# A nanobody against an archaeal iron-sulfur cluster assembly protein

At the end of a helix in the iron-sulfur cluster assembly accessory protein of an Archaeoglobi archaeon sits a glutamate that our starting nanobody cradles in its CDR2 loop. Next door, CDR3 lies along the edge of a target strand. The structures here are models, and every effect on binding comes from a calculation on the interface rather than from an experiment.

Target: MVSISEEAIEEIKNVMEAEGLENSYLRIYISGVNCSGVQFGLALDDEVREGDVKTEIGGINVVYEEILEDYLKDIEISVIDTEFGKRFLIKTSSPDFCGSCGGC

Starting nanobody: QVQLVESGGGLVQAGDSLRLACAASGITSSIKLMGWFRQAPGKEREYIARISRRGAYIYYADSVKGRYTISRDNAKNTAYLQMNSLKPEDTANYYCAASRRPRLYAPDYNYDYWGQGTQVTVSS

In silico complex, binder last:
């Protein structure tokens, strides 16, 4: 199950409002694959496609392809404060991305 | 449908500044995000900065925070990267990229359009 922290929900809504995209969806997708596993991405999307799962988390409409369900079951989306604003973090049930290819 | 052309690269000394530009042409109304990436020989492409269409959502990689500034001029469909206090480690091909959708998480390399790159060389 995808979880989104209260602070991340607020920041997503702030980005939507600031960019004039209040009616968009938060799309979770695979942005790449490396030797440590799957890399996730977050985008604002204006459409729902066949094969998407639609859900709502804290007033955010969330979409993702159904085939990703097993990859997304334990992801946590949060934010941290930086001197340049908030930055989104995505954590998975996998504790790190170190693997046989020497990643970390 | 969208073409990106980078300019402003060159050879400079450590401590110098450079300003890169990325001019977009074609169906530019579809662009929601513009970003800058770099790649040194033998290394993976590094995501360094991005800016949303309205400028409200900006990101910098830790490696360039405080030294680089991204901006854009929507009337010219152009994004800029101001690079200050350049170091030899900043030597790379710098690539502009554009996305039809805002991308909230960084790094994210799934941009729809890419430029051909402009070389920045910083000598010590």
């Amino acid at each position: 199950m995808v979880s989104i922290s209260e602070e991340a929900i607020e920041e997503i809504k702030n980005v939507m409002e600031a960019e004039g995209l209040e009616n968009s969806y938060l799309r979770i997708y695979i942005s790449g694959v490396n030797c440590s596993g799957v890399q996730f991405g977050l985008a604002l999307d204006d459409e729902v496609r066949e094969g998407d799962v639609k859900t709502e988390i804290g007033g955010i409409n969330v979409v993702y392809e159904e085939i990703l369900e097993d990859y997304l079951k334990d992801i946590e989306i949060s934010v941290i404060d930086t001197e340049f604003g908030k930055r989104f973090l995505i954590k998975t049930s996998s504790p790190d991305f170190c693997g046989s290819c020497g990643g970390c | 449908q969208v073409q990106l052309v980078e300019s402003g690269g060159g050879l400079v000394q450590a401590g110098d500044s450079l300003r890169l530009a990325c001019a977009a042409s074609g169906i530019t109304s579809s662009i929601k995000l513009m970003g800058w990436f770099r790649q040194a020989p033998g290394k993976e492409r590094e995501y360094i900065a991005r800016i949303s269409r309205r400028g409200a959502y900006i990101y910098y990689a830790d490696s360039v925070k405080g030294r680089y500034t991204i901006s854009r001029d929507n009337a010219k469909n152009t994004a800029y990267l101001q690079m200050n206090s350049l170091k030899p480690e900043d030597t790379a091909n710098y690539y502009c990229a554009a996305s039809r959708r805002p991308r909230l998480y960084a790094p994210d390399y799934n941009y729809d359009y890419w430029g051909q790159g402009t070389q920045v060389t910083v000598s010590s």

Residues are numbered sequentially along each chain, not by an antibody scheme. Each variant is built on and compared with the current lead, initially the starting nanobody.

## CDR2 at the helix, CDR3 at the strand

The first variant pairs Arg54Lys in CDR2 with Asp108Gln in CDR3 and is predicted to bind far worse. In the current lead, Arg54 hydrogen-bonds through its backbone to the target's glutamate, Glu19, while Asp108 bonds to target Tyr29. The variant cannot be placed reliably on the target, so its contacts offer no explanation.

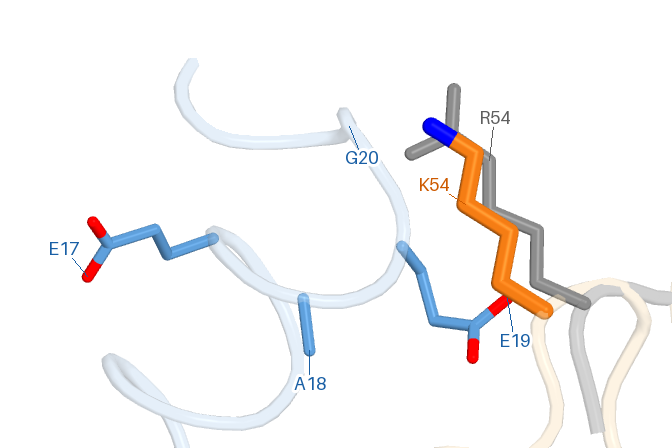
Arg54Lys near target Ala18, Glu19 and Gly20, with the old side chain gray, the new one orange and target residues blue. The close-ups each come from a single predicted structure, whose polar contacts are dashed; the text follows the consensus of the predictions, so the two can differ.

Arg54Leu with Leu104Phe brings a large predicted loss. Leu104 in CDR3 pairs its backbone with target Leu42 and nestles among Leu42, Leu44 and Phe88. A rigid ring may fit this hydrophobic patch poorly, but with two substitutions and no dependable model, that is conjecture.

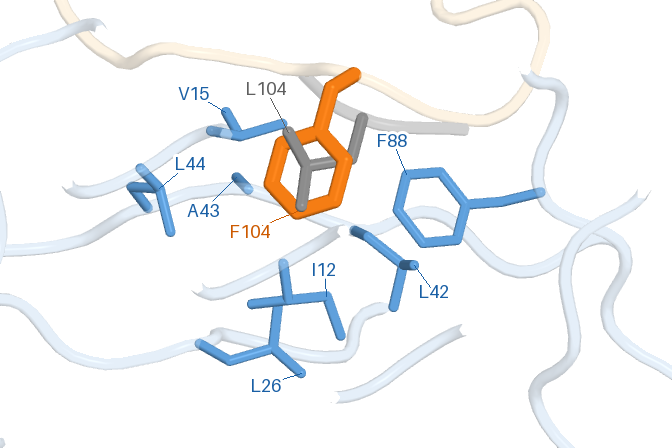
Leu104Phe among target Leu42, Leu44 and Phe88.

Ser30Lys in CDR1 and Arg103Leu in CDR3 are together expected to hurt. Neither residue at position 30 keeps contact with the target. Arg103 hydrogen-bonds to target Tyr29, whereas leucine only grazes Tyr29, Leu42 and Ala43. Either substitution could be responsible.

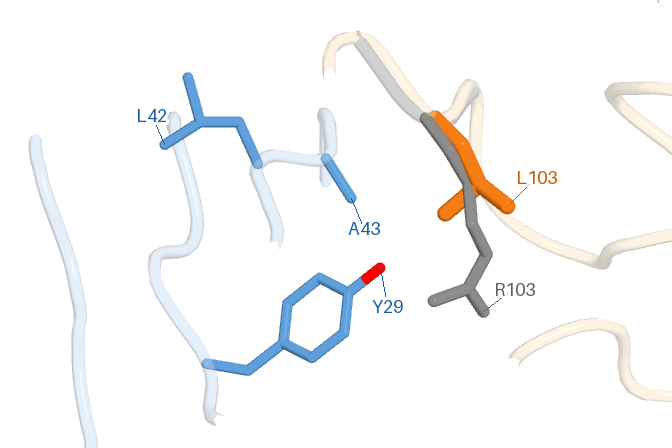
Arg103Leu beside target Tyr29, Leu42 and Ala43.

Ser99Asp, early in CDR3, is predicted to bind worse. Neither side chain steadily touches the target, so direct contacts do not explain the result. The new charge may disturb the loop's shape.

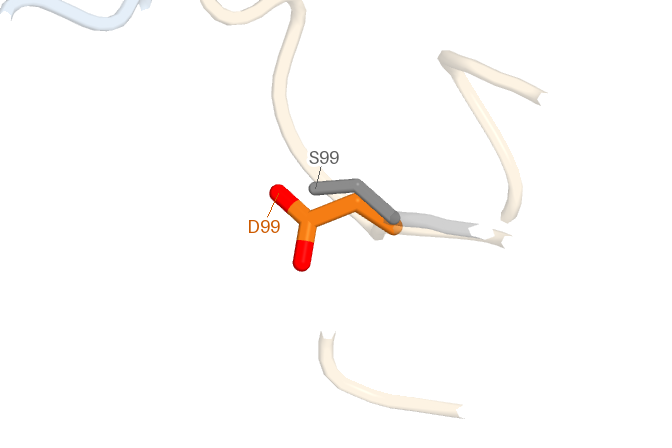
Ser99Asp, with no target residue near enough to draw.

Ala56Gly in CDR2 leaves predicted binding about the same. Glycine gives up alanine's packing against target Glu19 but keeps the backbone hydrogen bond, suggesting that the methyl group is dispensable.

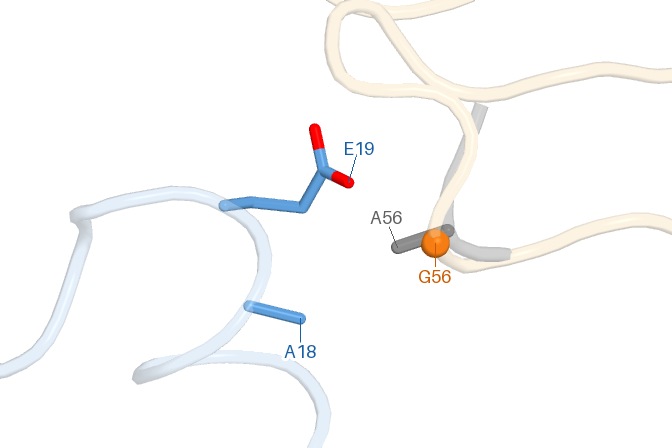
Ala56Gly next to target Ala18 and Glu19.

At the same position, Ala56Ile gives a predicted loss. Isoleucine merely brushes target Ala18, and the backbone bonds from binder positions 54 and 56 to target Glu19 disappear. A bulky, branched side chain probably keeps this turn from closing around the carboxylate.

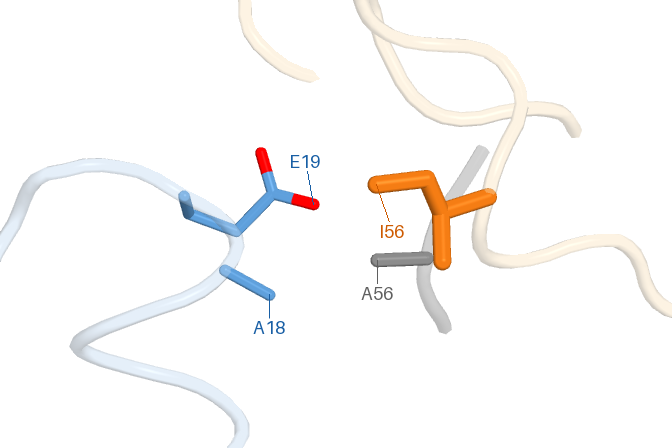
Ala56Ile next to target Ala18 and Glu19.

## The hydrophobic patch

Tyr105Asp in CDR3 is expected to hurt. The tyrosine rests against target Leu42, Phe88, Leu89 and Ile90. Aspartate still reaches Leu42 and Ile90 and hydrogen-bonds to the Leu42 backbone, but lets go of Phe88 and Leu89. A small acid seems a poor replacement for a ring on this greasy surface.

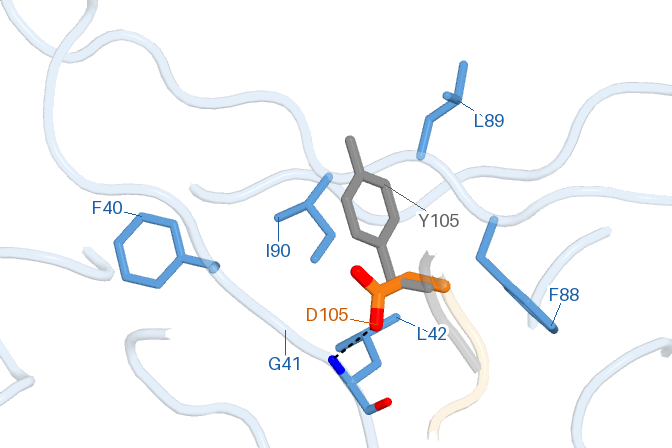
Tyr105Asp facing target Leu42, Phe88, Leu89 and Ile90.

With Tyr105Glu, the nanobody is predicted to bind far worse. No trustworthy bound arrangement emerges, although the result fits the idea that the target surface under the tyrosine prefers a largely nonpolar partner.

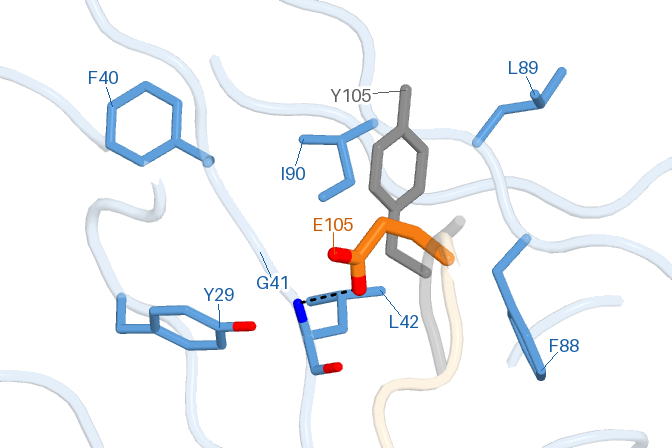
Tyr105Glu with target Tyr29, Leu42, Phe88 and Ile90.

Combining Ala56Met and Leu104Ile produces a large predicted loss. The modelled complex is too uncertain to read. Methionine might crowd the turn around target Glu19, or isoleucine's branch near the backbone might sit badly against target Leu42 and Leu44.

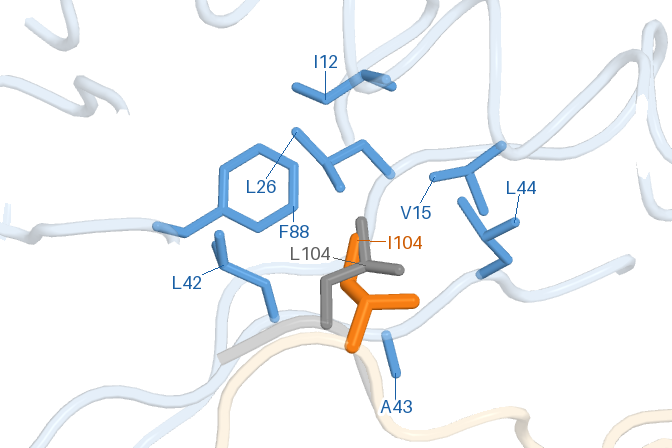
Leu104Ile among target Val15, Leu42, Leu44 and Phe88.

## The strand edge and its charged neighbors

Arg101Lys in CDR3 is predicted to bind better and becomes the current lead. Arginine forms a salt bridge with target Asp45 but also lies near the target's positive Arg27 and Arg49. Lysine keeps the bridge and the packing without those close approaches, so reduced repulsion is the likely benefit.

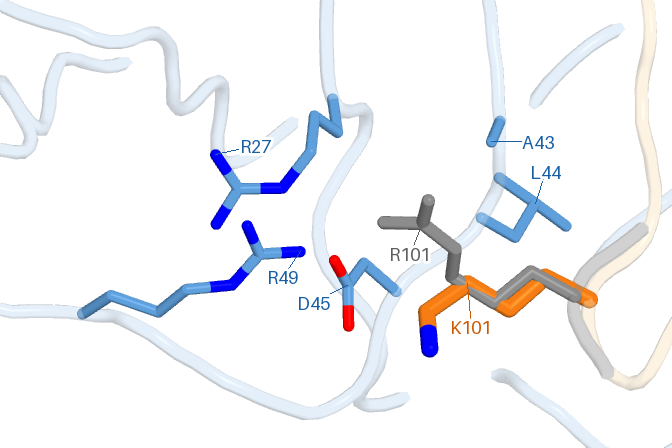
Arg101Lys near target Arg27, Asp45 and Arg49.

Next door, Pro102Leu makes little difference to predicted binding and is not kept. Both residues touch target Leu21 and Leu44 and pair with the Leu44 backbone. Leucine also reaches target Glu19, to no evident advantage.

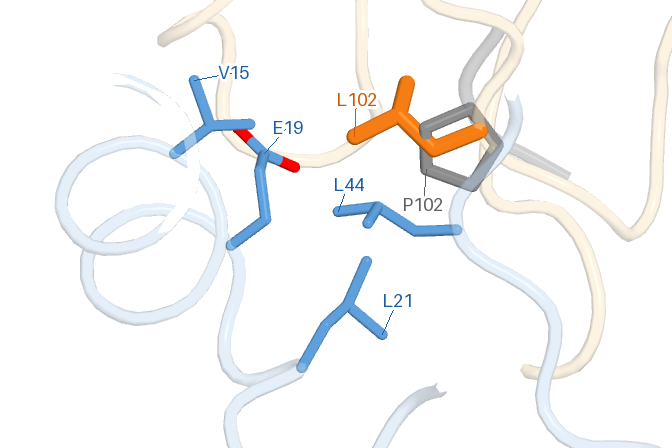
Pro102Leu beside target Glu19, Leu21 and Leu44.

Ser52Tyr in CDR2 with Leu104Met is expected neither to help nor to hurt, leaving the current lead in place. Methionine keeps leucine's contacts and adds target Val15 and Ala43. Target Glu19 loses its hydrogen bonds from binder positions 52, 54 and 56 but gains salt bridges with binder Lys32 and Arg54. These changes may offset one another.

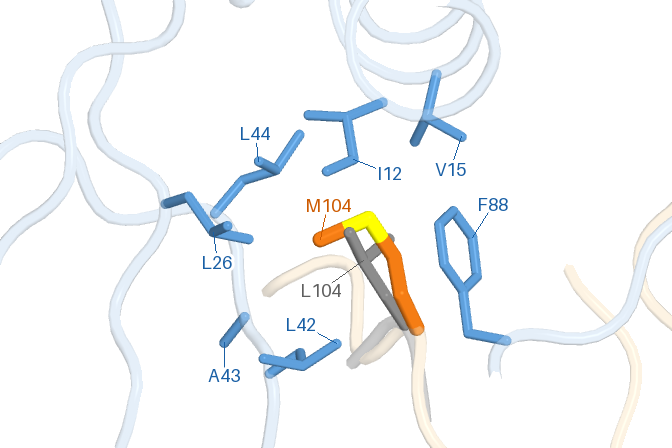
Leu104Met among target Val15, Leu42, Ala43, Leu44 and Phe88.

For Lys101Asp plus Leu104Asn, the predicted loss is large. The nanobody shifts on the target, position 101 loses its salt bridge to target Asp45, and Asn104 makes no lasting contact. Putting an acid near an acid and a polar amide on a hydrophobic patch could each contribute.

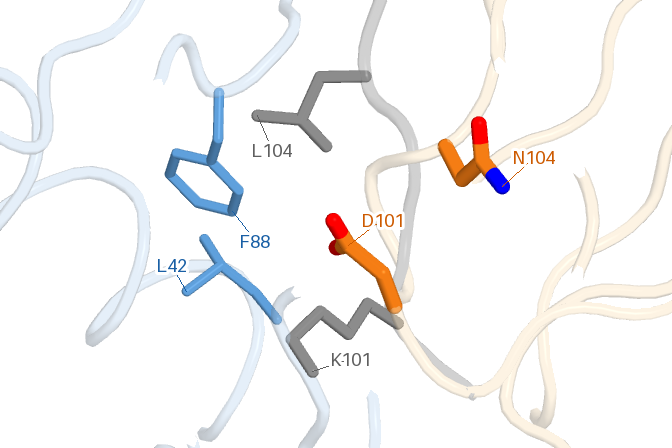
Lys101Asp and Leu104Asn near target Leu42 and Phe88, with the old binder laid onto the new pose.

Pro102Leu with Arg103Leu yields a predicted gain, and both join Lys101 in the current lead. Leu102 again adds contact with target Glu19, while Leu103 trades the hydrogen bond to target Tyr29 for glancing contact. Binder Lys32 gains a salt bridge to target Asp46 as Lys101 loses its own to Asp45.

Since Pro102Leu alone is neutral, Arg103Leu makes the difference in this background, though its sparse contacts do not show why. It also appears in the earlier unfavorable variant with Ser30Lys, so the accompanying residues seem to matter.

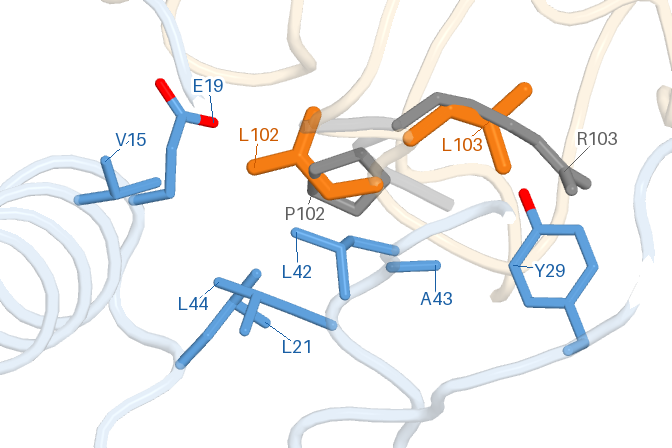
Pro102Leu and Arg103Leu along target Glu19, Leu21, Tyr29 and Leu44.

Leu103Arg together with Tyr111Phe is predicted to bind far worse. Arginine regains its bond to target Tyr29, while binder Asn110 stops resting on that ring. Position 111, late in CDR3, has no persistent target contact before or after. The contacts hardly account for so large a drop, and a restored hydrogen bond clearly guarantees nothing.

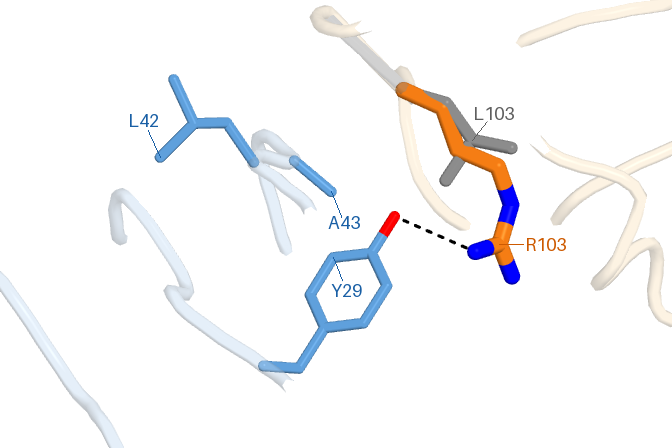
Leu103Arg beside target Tyr29, Leu42 and Ala43.

The pairing of Tyr57Phe in CDR2 and Leu102Ile is expected to hurt. Either ring at position 57 leans on target Val15. Ile102 keeps the backbone bond to target Leu44 but no longer reaches Glu19 or Leu21. Proline and leucine both touch Leu21, making its loss a plausible, though unisolated, cause.

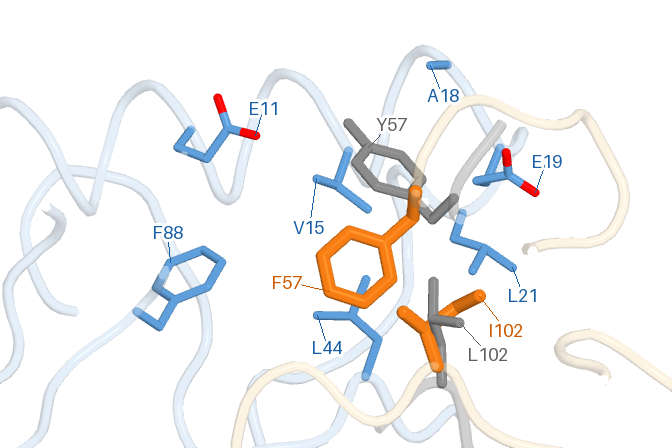
Tyr57Phe and Leu102Ile around target Val15, Glu19, Leu21 and Leu44.

## Around target Tyr29, Ile90 and Val15

Ala106Asp with Asp108Asn, both in CDR3, is expected to help, and the pair is carried into the current lead. Where alanine has no stable contact, Asp106 hydrogen-bonds to target Tyr29 and Ser31. Position 108 moves from Tyr29 to bonds with target Ser31 and Gln39. A carboxylate suits hydroxyl partners, and an amide can both donate and accept, so the richer network probably explains the joint gain.

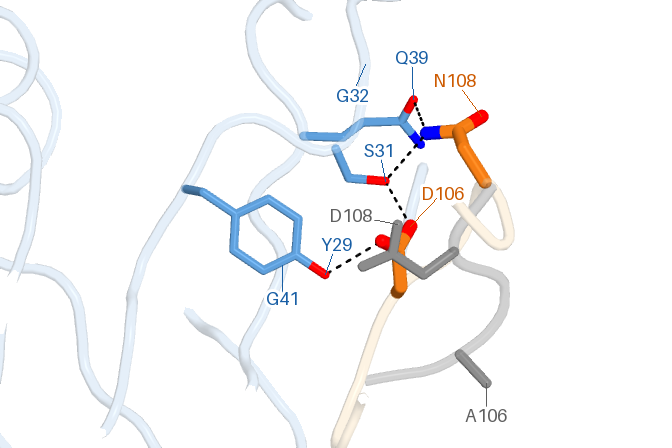
Ala106Asp and Asp108Asn facing target Tyr29, Ser31 and Gln39.

Tyr105Asn plus Pro107Ser leads to a large predicted loss. Asparagine bonds to the target backbone at Phe40 and Leu42 but forfeits the ring's packing against Leu42, Phe88 and Ile90. Proline sits against target Ser31 and Gln39, whereas serine only skims Ser31. Both may matter, but the result echoes the other polar replacements of Tyr105.

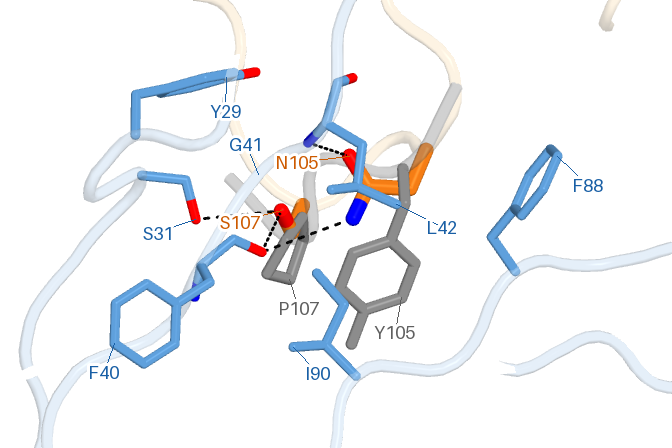
Tyr105Asn and Pro107Ser near target Ser31, Phe40, Leu42, Phe88 and Ile90.

Tyr57Lys with Leu103Ile is predicted to bind about as well as the current lead, which stays unchanged. Lysine preserves contact with target Val15 and adds a salt bridge to target Glu11, with no apparent net benefit. Isoleucine touches the target as lightly as leucine does.

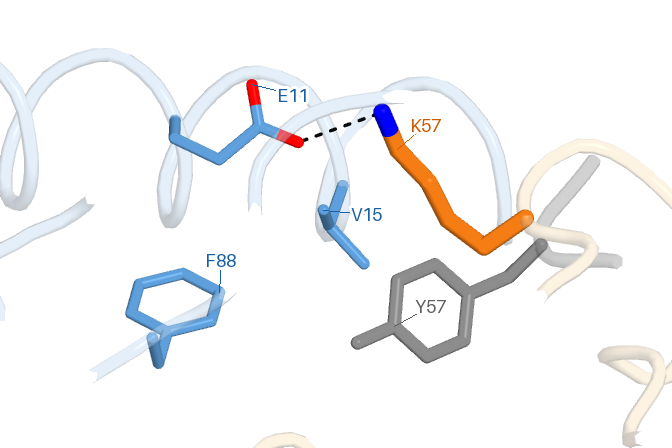
Tyr57Lys beside target Glu11, Val15 and Phe88.

## The whole interface

The best design carries Arg101Lys, Pro102Leu, Arg103Leu, Ala106Asp and Asp108Asn. It is predicted to bind far better than the starting nanobody, and its interface is modelled with confidence.

Final nanobody: QVQLVESGGGLVQAGDSLRLACAASGITSSIKLMGWFRQAPGKEREYIARISRRGAYIYYADSVKGRYTISRDNAKNTAYLQMNSLKPEDTANYYCAASRKLLLYDPNYNYDYWGQGTQVTVSS

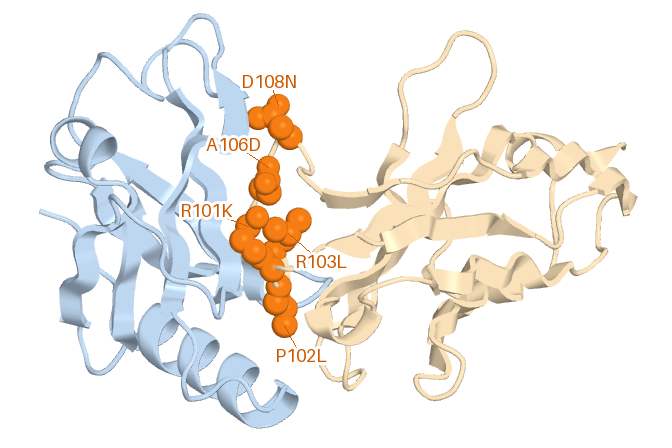
The final complex, with the target pale blue, the binder pale orange and side chains that differ from the start as orange spheres.

The predictions favor a CDR3 that pairs its backbone with target Leu42 and Leu44 and covers the adjoining hydrophobic surface. In the binder, that means leucine at 102, leucine or possibly methionine at 104, and the tyrosine ring at 105. Alongside Leu102, an aliphatic residue fares better than arginine at 103. Lysine is preferred to arginine at 101, near the target's mixed charges.

Polar contacts flank this core. Binder Asp106 and Asn108, favored as a pair with Pro107 between them, engage target Tyr29, Ser31 and Gln39. CDR2 holds target Glu19 through Ser52 and backbone hydrogen bonds, and does best with a small residue at 56, while position 57 appears to accept lysine as well as tyrosine.

The predictions argue against bulk at 56, an acid at 99 and smaller polar or acidic replacements for Tyr105. Phenylalanine, isoleucine or asparagine at 104, an acid at 101 and replacements for Arg54 also deserve caution, although each appears only alongside another substitution.